Minibinder mutants against a Tat pathway signal sequence domain protein

The target was a Tat pathway signal sequence domain protein from Rhodobacterales.

Target sequence: MRAPRLRLACLATALGFGTLAGQALAQEAEEPASTALFVELNTLSPLEGGCRLTFMATNALGTDVEQLVLETVLMTTEGKVDRLTLFDLRELPANRPRVRQFDVSGLACDALGRVLINGIDTCTGEGLDREACSDRLDLSTRAGVEVIG

Starting binder: MEFRDEKGDIIEVEAVRMEENGYPYLSLDLYLRKKGSIYILLGGVARLPLDPNVTYDDETFEEALERAERNLKRRGFSEELIRRALDYVRSLR

All structures and changes in binding came from prediction, not experiment.

(1) E12I+L42Y. Binder Glu12 had no steady target contact, and Leu42, on strand 4, grazed target Thr85 and Leu86. The mutant was predicted to improve binding greatly and became the incumbent. Tyr42 rested against target Leu86, and binder Gly43 gained a backbone-to-backbone hydrogen bond with that residue. Better strand pairing may have helped, though neither mutation could be credited alone.

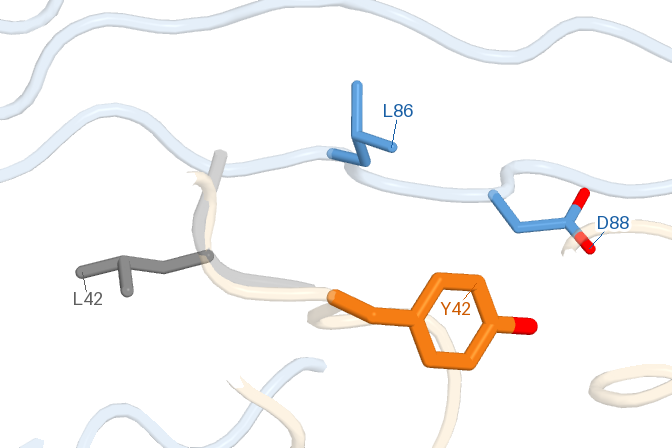
L42Y near target Leu86 and Asp88, with the old binder laid onto the new pose (old side chain gray, new orange, target residues blue). Each close-up shows one of several predicted models, with close polar atoms joined by dashes; a bond that most other predictions lack is treated as absent in the text.

(2) V16R+A68I. Neither binder Val16, on strand 2, nor Ala68, on helix 1, had steadily touched the target. Predicted binding improved, and both mutations were carried forward. The long Arg16 side chain reached target Ser105, a possible source of the gain. Ile68 made no steady contact, and binder Arg74 left target Thr122.

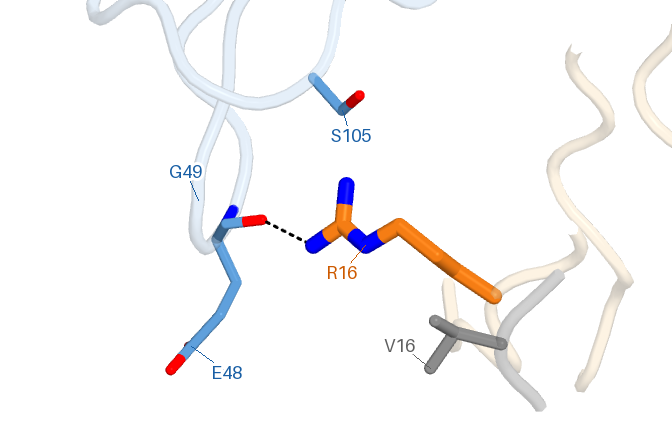
V16R beside target Glu48, Gly49 and Ser105.

(3) L41R+R75Y. Binder Leu41 had lain against target Arg83 and Thr85 and paired backbones with Leu86, while binder Arg75 had formed a salt bridge with target Asp121. The pair was predicted to impair binding severely. Arg41 kept the pairing but put a positive charge beside target Arg83, and Tyr75 offered Asp121 only a hydrogen bond. Repulsion and the lost charge pair were both plausible costs.

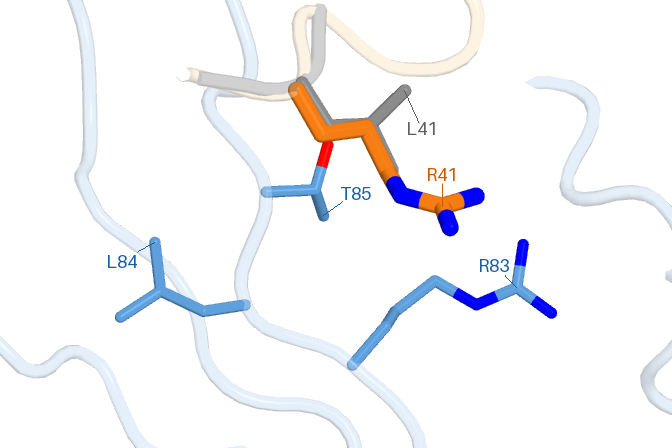
L41R with target Arg83, Leu84 and Thr85.

(4) L41N+Y42F+R47M. Binder Leu41 and Tyr42 had lined the target strand from Arg83 to Leu86, and binder Arg47 had contacted target Arg52, Gln101 and Asp103. A large impairment of binding was predicted. The pose shifted: Asn41 only brushed target Leu84, Phe42 moved onto target Arg83 through Thr85, and Met47 kept only Asp103. Binder Gly43 lost its hydrogen bond to target Thr85, suggesting disturbed strand alignment.

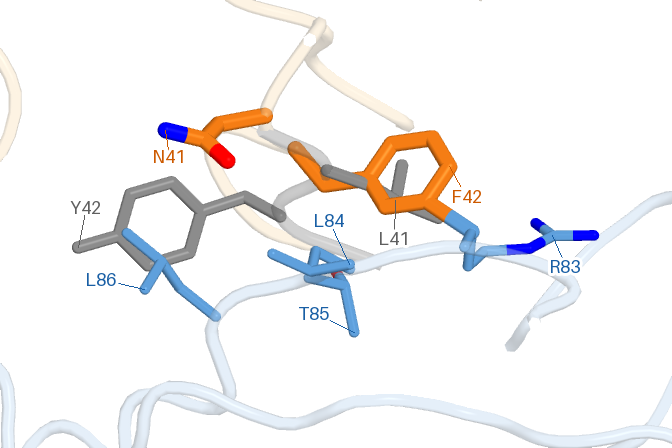
Y42F+L41N along target Arg83 through Leu86, with the old binder laid onto the new pose.

(5) R16K+G44P+E59P. Binder Arg16 had touched target Ser105, binder Gly44 had skimmed target Gln101 through Asp103, and binder Glu59 had formed a salt bridge with target Arg90. These mutations were predicted to impair binding sharply. The binder could not be placed reliably, so new contacts were unknown. Proline restricts the backbone and might have distorted either loop.

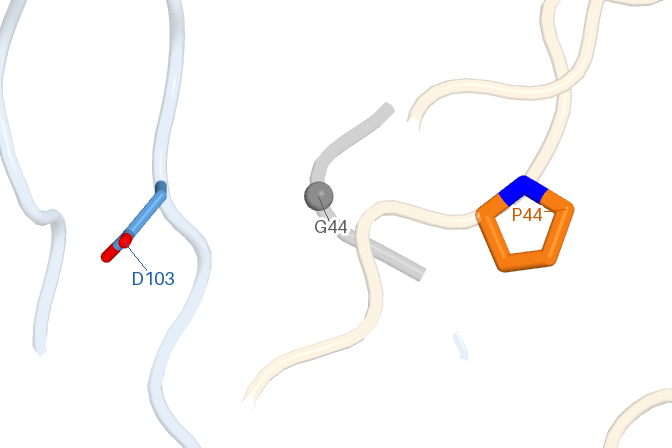
G44P near target Asp103, with the mutant laid onto the earlier pose.

(6) G44Y+E59G. These binder loop positions had lightly touched target Gln101 through Asp103 and paired with target Arg90, respectively. Predicted binding was greatly impaired. In a shifted pose, Tyr44 lay on target Leu86, which binder Ile40 no longer touched, and Gly59 had no steady contact. The ring probably did not fit where glycine had sat, and losing the salt bridge may have added to the cost.

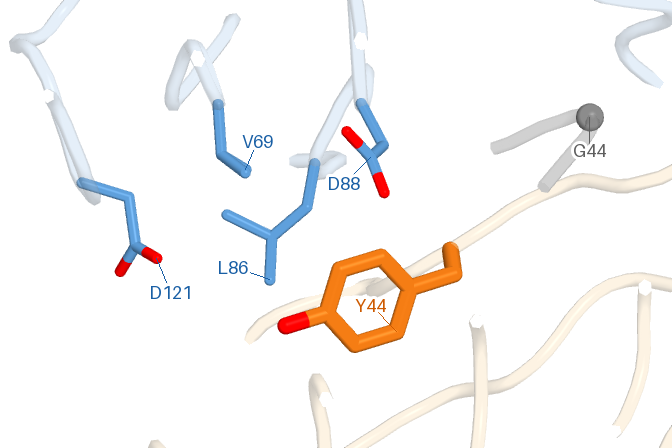
G44Y among target Val69, Leu86, Asp88 and Asp121, with the old binder laid onto the new pose.

(7) Y42V+E59Q+R67E. Binder Tyr42 had contacted target Leu86. Binder Glu59 and Arg67 had both lain against target Arg90, with Arg67 also bridging to target Asp88. Binding was predicted to be essentially unchanged, and the incumbent stayed. Val42 still met Leu86. Gln59 scarcely reached Arg90, but Glu67 formed a salt bridge with it, perhaps compensating for the charge pairs lost.

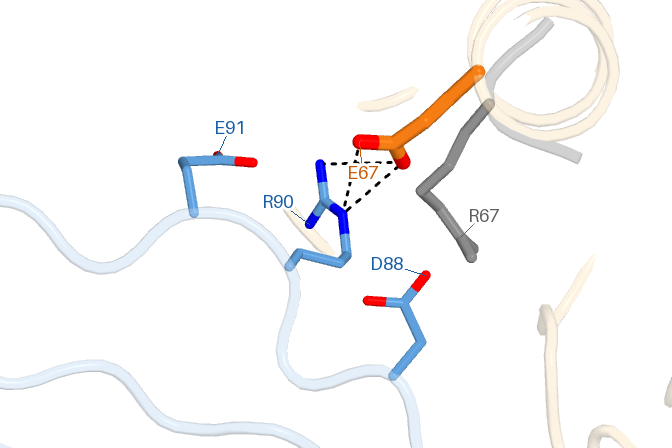
R67E beside target Asp88, Arg90 and Glu91.

(8) Y23N+L41N+R67Q. In the binder, Tyr23 had lacked steady contacts, Leu41 had rested on target Arg83 and Thr85, and Arg67 had paired with target Asp88. The mutant was predicted to impair binding heavily. Asn41 kept the backbone pairing and hydrogen-bonded to Thr85 but left Arg83. Binder Gln67 traded the salt bridge for hydrogen bonds to target Glu66, Gln67 and Glu91. The new polar contacts apparently could not replace those lost.

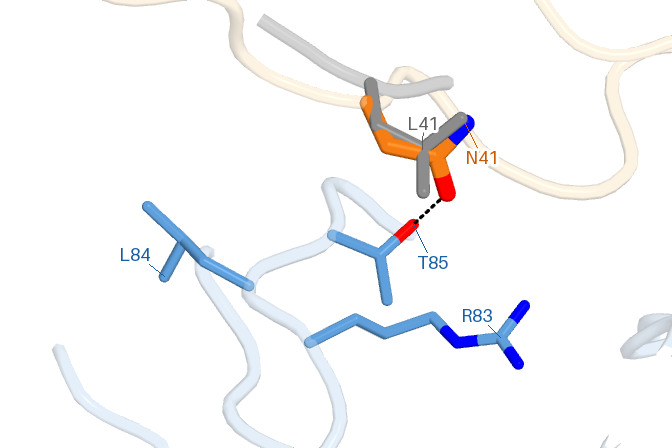
L41N with target Arg83, Leu84 and Thr85.

(9) L41T+Y42F+G44D. Binder Leu41 and Tyr42 had followed the target strand around Thr85 and Leu86, with binder Gly44 just touching target Gln101 through Asp103. The combination was predicted to impair binding greatly. The binder shifted, leaving Thr41 in faint contact with target Leu84 and Asp44 near the like-charged target Asp88. Phe42 nestled into a broad target patch including Val73, Leu84 and Leu86, which seemingly could not offset the displacement and repulsion.

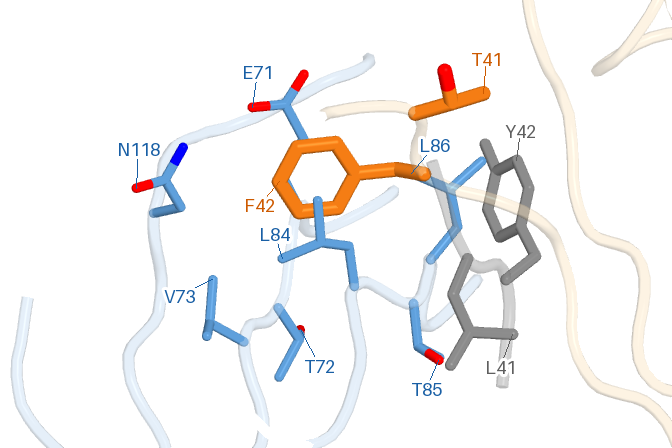
Y42F+L41T near target Glu71 through Val73, Leu84 through Leu86 and Asn118, with the old binder laid onto the new pose.

(10) I38S+Y42L+T55V. Binder loop residues Ile38 and Thr55 had made no steady target contact, and Tyr42 had leaned on target Leu86. This mutant was predicted to improve binding and became the incumbent. The restored Leu42 held the same contact, so a ring appeared unnecessary there. Ser38 and Val55 found no steady partners, and the contacts did not explain the gain.

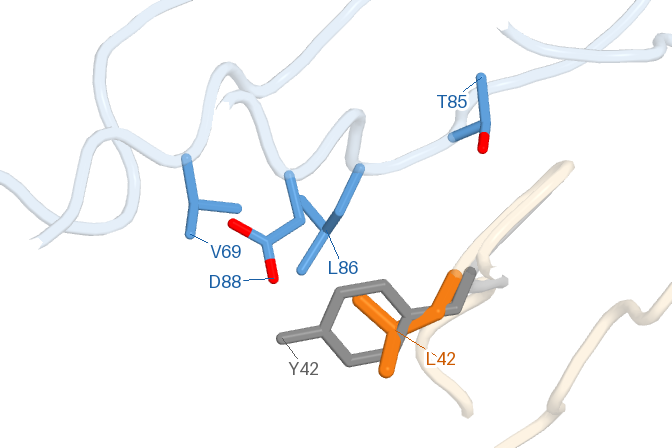
Y42L among target Val69, Thr85, Leu86 and Asp88.

(11) E20M+E59D. Binder Glu20 and Glu59 had formed salt bridges with target Arg52 and Arg90, respectively. Severely impaired binding was predicted. Met20 only grazed Arg52. The shorter Asp59 kept its bridge but no longer lay along Arg90, and binder Arg67 switched from target Asp88 to Glu91. Both the lost charge and the shorter reach may have mattered.

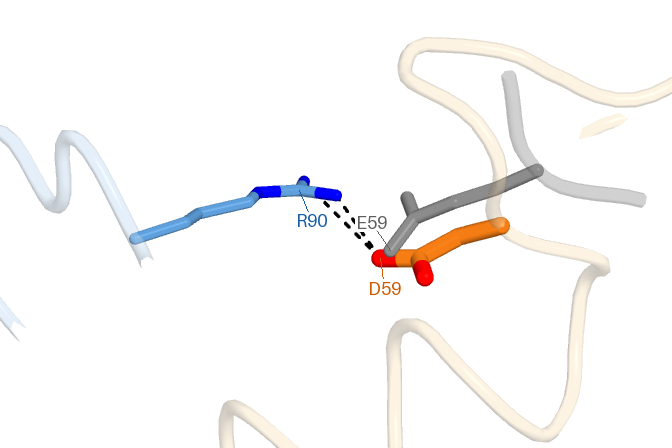
E59D next to target Arg90.

(12) D29E+E59Q. Binder Asp29, on strand 3, had hardly reached target Asp103 and Ser105, while binder Glu59 had paired with target Arg90. The mutations were predicted to impair binding. Glu29 gained a salt bridge to target Arg83 and hydrogen bonds to Ser105, and Gln59 touched Arg90 without a charge pair. Binder Leu41 lost its backbone pairing with target Leu86, and binder Leu42 also left that residue. These losses probably outweighed the gains.

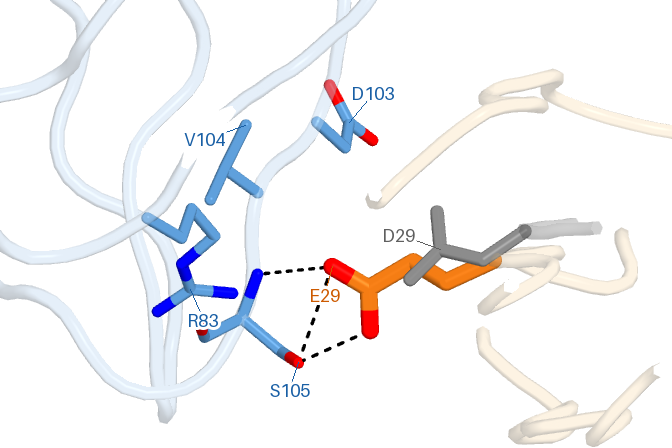
D29E with target Arg83, Asp103, Val104 and Ser105.

(13) D29E+E59A. The same binder residues were replaced, Asp29 near target Ser105 and Glu59 against target Arg90. Predicted binding was impaired. Glu29 repeated its new contacts, Ala59 made no steady ones, and the backbone bond between binder Leu41 and target Leu86 disappeared again. This suggested that Glu29 pulled the strands out of alignment, although D29E was never tested alone.

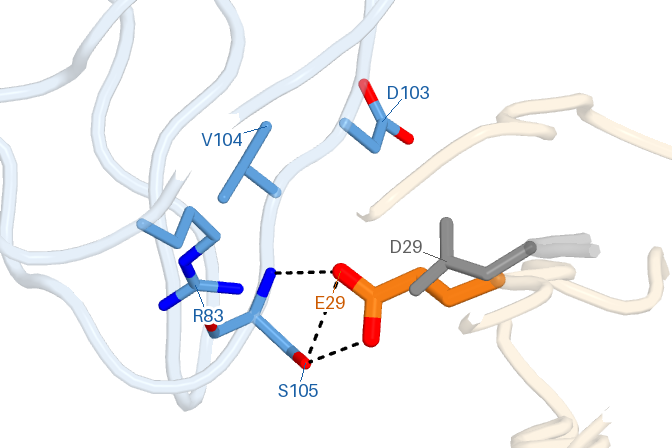
D29E near target Arg83 and Asp103 through Ser105.

(14) E20K+Y25M+R75A. Binder Glu20 and Arg75 had formed salt bridges with target Arg52 and Asp121, and binder Tyr25 had hydrogen-bonded to target Arg52 and Asp103. Together the mutations were predicted to impair binding drastically. No dependable pose emerged. Presumably Lys20 faced repulsion from Arg52, while methionine and alanine lacked the groups needed for the other bonds.

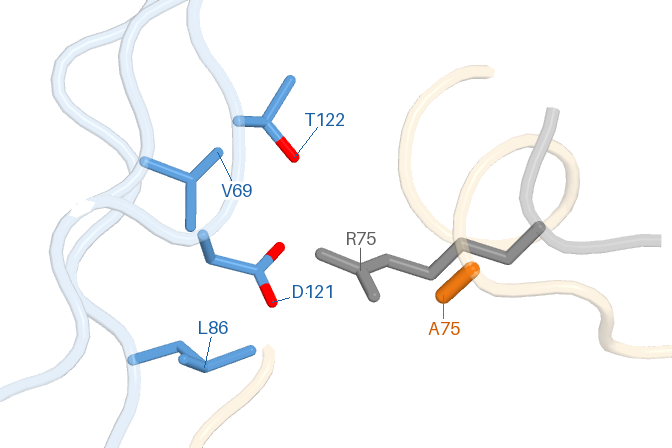
R75A with target Val69, Leu86, Asp121 and Thr122.

(15) G44S+E59S+R74K. In the binder, Gly44 had skimmed target Gln101 through Asp103, Glu59 had paired with target Arg90, and Arg74 had hydrogen-bonded to target Gln67. The prediction was greatly impaired binding. Ser44 bonded to the Asp103 backbone and Lys74 retained Gln67, but Ser59 scarcely met Arg90, and binder Arg67 lost its bridge to target Asp88. The weakened charge network was a plausible cause, as was losing glycine's flexibility.

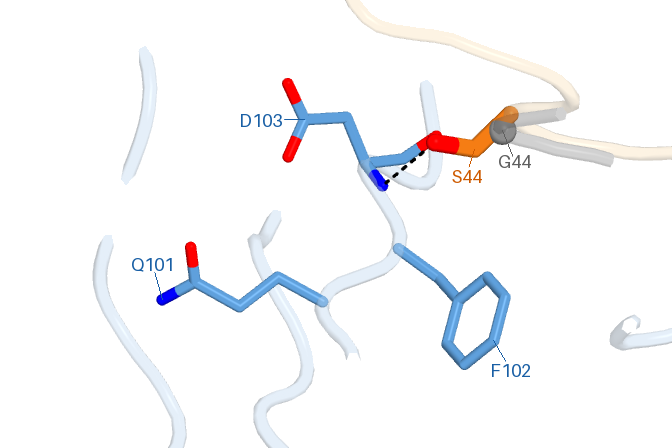
G44S beside target Gln101, Phe102 and Asp103.

(16) L42H+R47Q+R75H. In the binder, Leu42 had touched target Leu86, Arg47 had met target Arg52, Gln101 and Asp103, and Arg75 had paired with target Asp121. The mutant was predicted to impair binding. In a shifted pose, His42 paired backbones with target Leu86 and Asp88, Gln47 only brushed Gln101, and His75 bonded to target Gln67 and Asp88. The salt bridges from binder positions 20 and 75 were gone, probably costing more than the new bonds supplied.

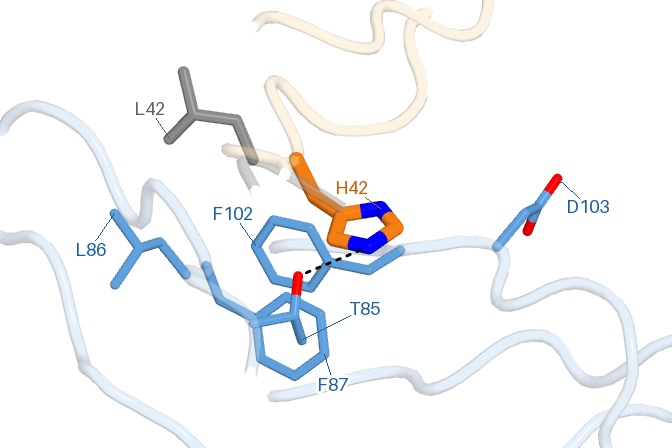
L42H among target Thr85, Leu86, Phe87, Phe102 and Asp103.

Mutant 10 was the best design overall and was predicted to bind far better than the start. It carried E12I+V16R+I38S+T55V+A68I, with position 42 back at leucine.

Final binder: MEFRDEKGDIIIVEARRMEENGYPYLSLDLYLRKKGSSYILLGGVARLPLDPNVVYDDETFEEALERIERNLKRRGFSEELIRRALDYVRSLR

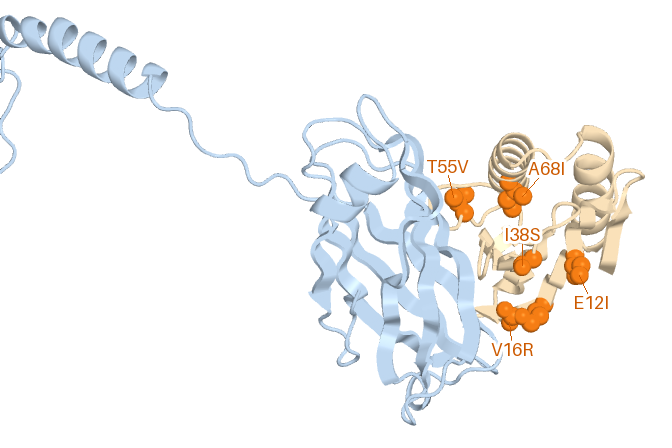
The final complex, with the target pale blue, the binder pale orange and side chains that differ from the start as orange spheres.

The predictions favored backbone pairing of binder Leu41 and Gly43 with target Leu86, supported by hydrophobic side chains at binder positions 40 to 42. Position 42 accommodated leucine, tyrosine or valine. Every mutant that put a polar residue at 41 or replaced Gly44 fared far worse, though each carried other mutations too.

Around that strand, the predictions favored complementary charges: binder Glu20 for target Arg52, Glu59 for target Arg90, Arg67 for target Asp88 and Arg75 for target Asp121. Glutamate at binder position 67 appeared able to stand in for Glu59. Polar side chains completed the modelled interface, with binder Tyr25 and Arg47 at target Arg52 and Asp103, binder Asn71 and Arg74 at target Gln67, and binder Arg16 at target Ser105. The predictions disfavored stripping salt bridges without replacement, adding like charges at binder positions 20, 41 or 44, and gaining side-chain contacts at the expense of strand alignment.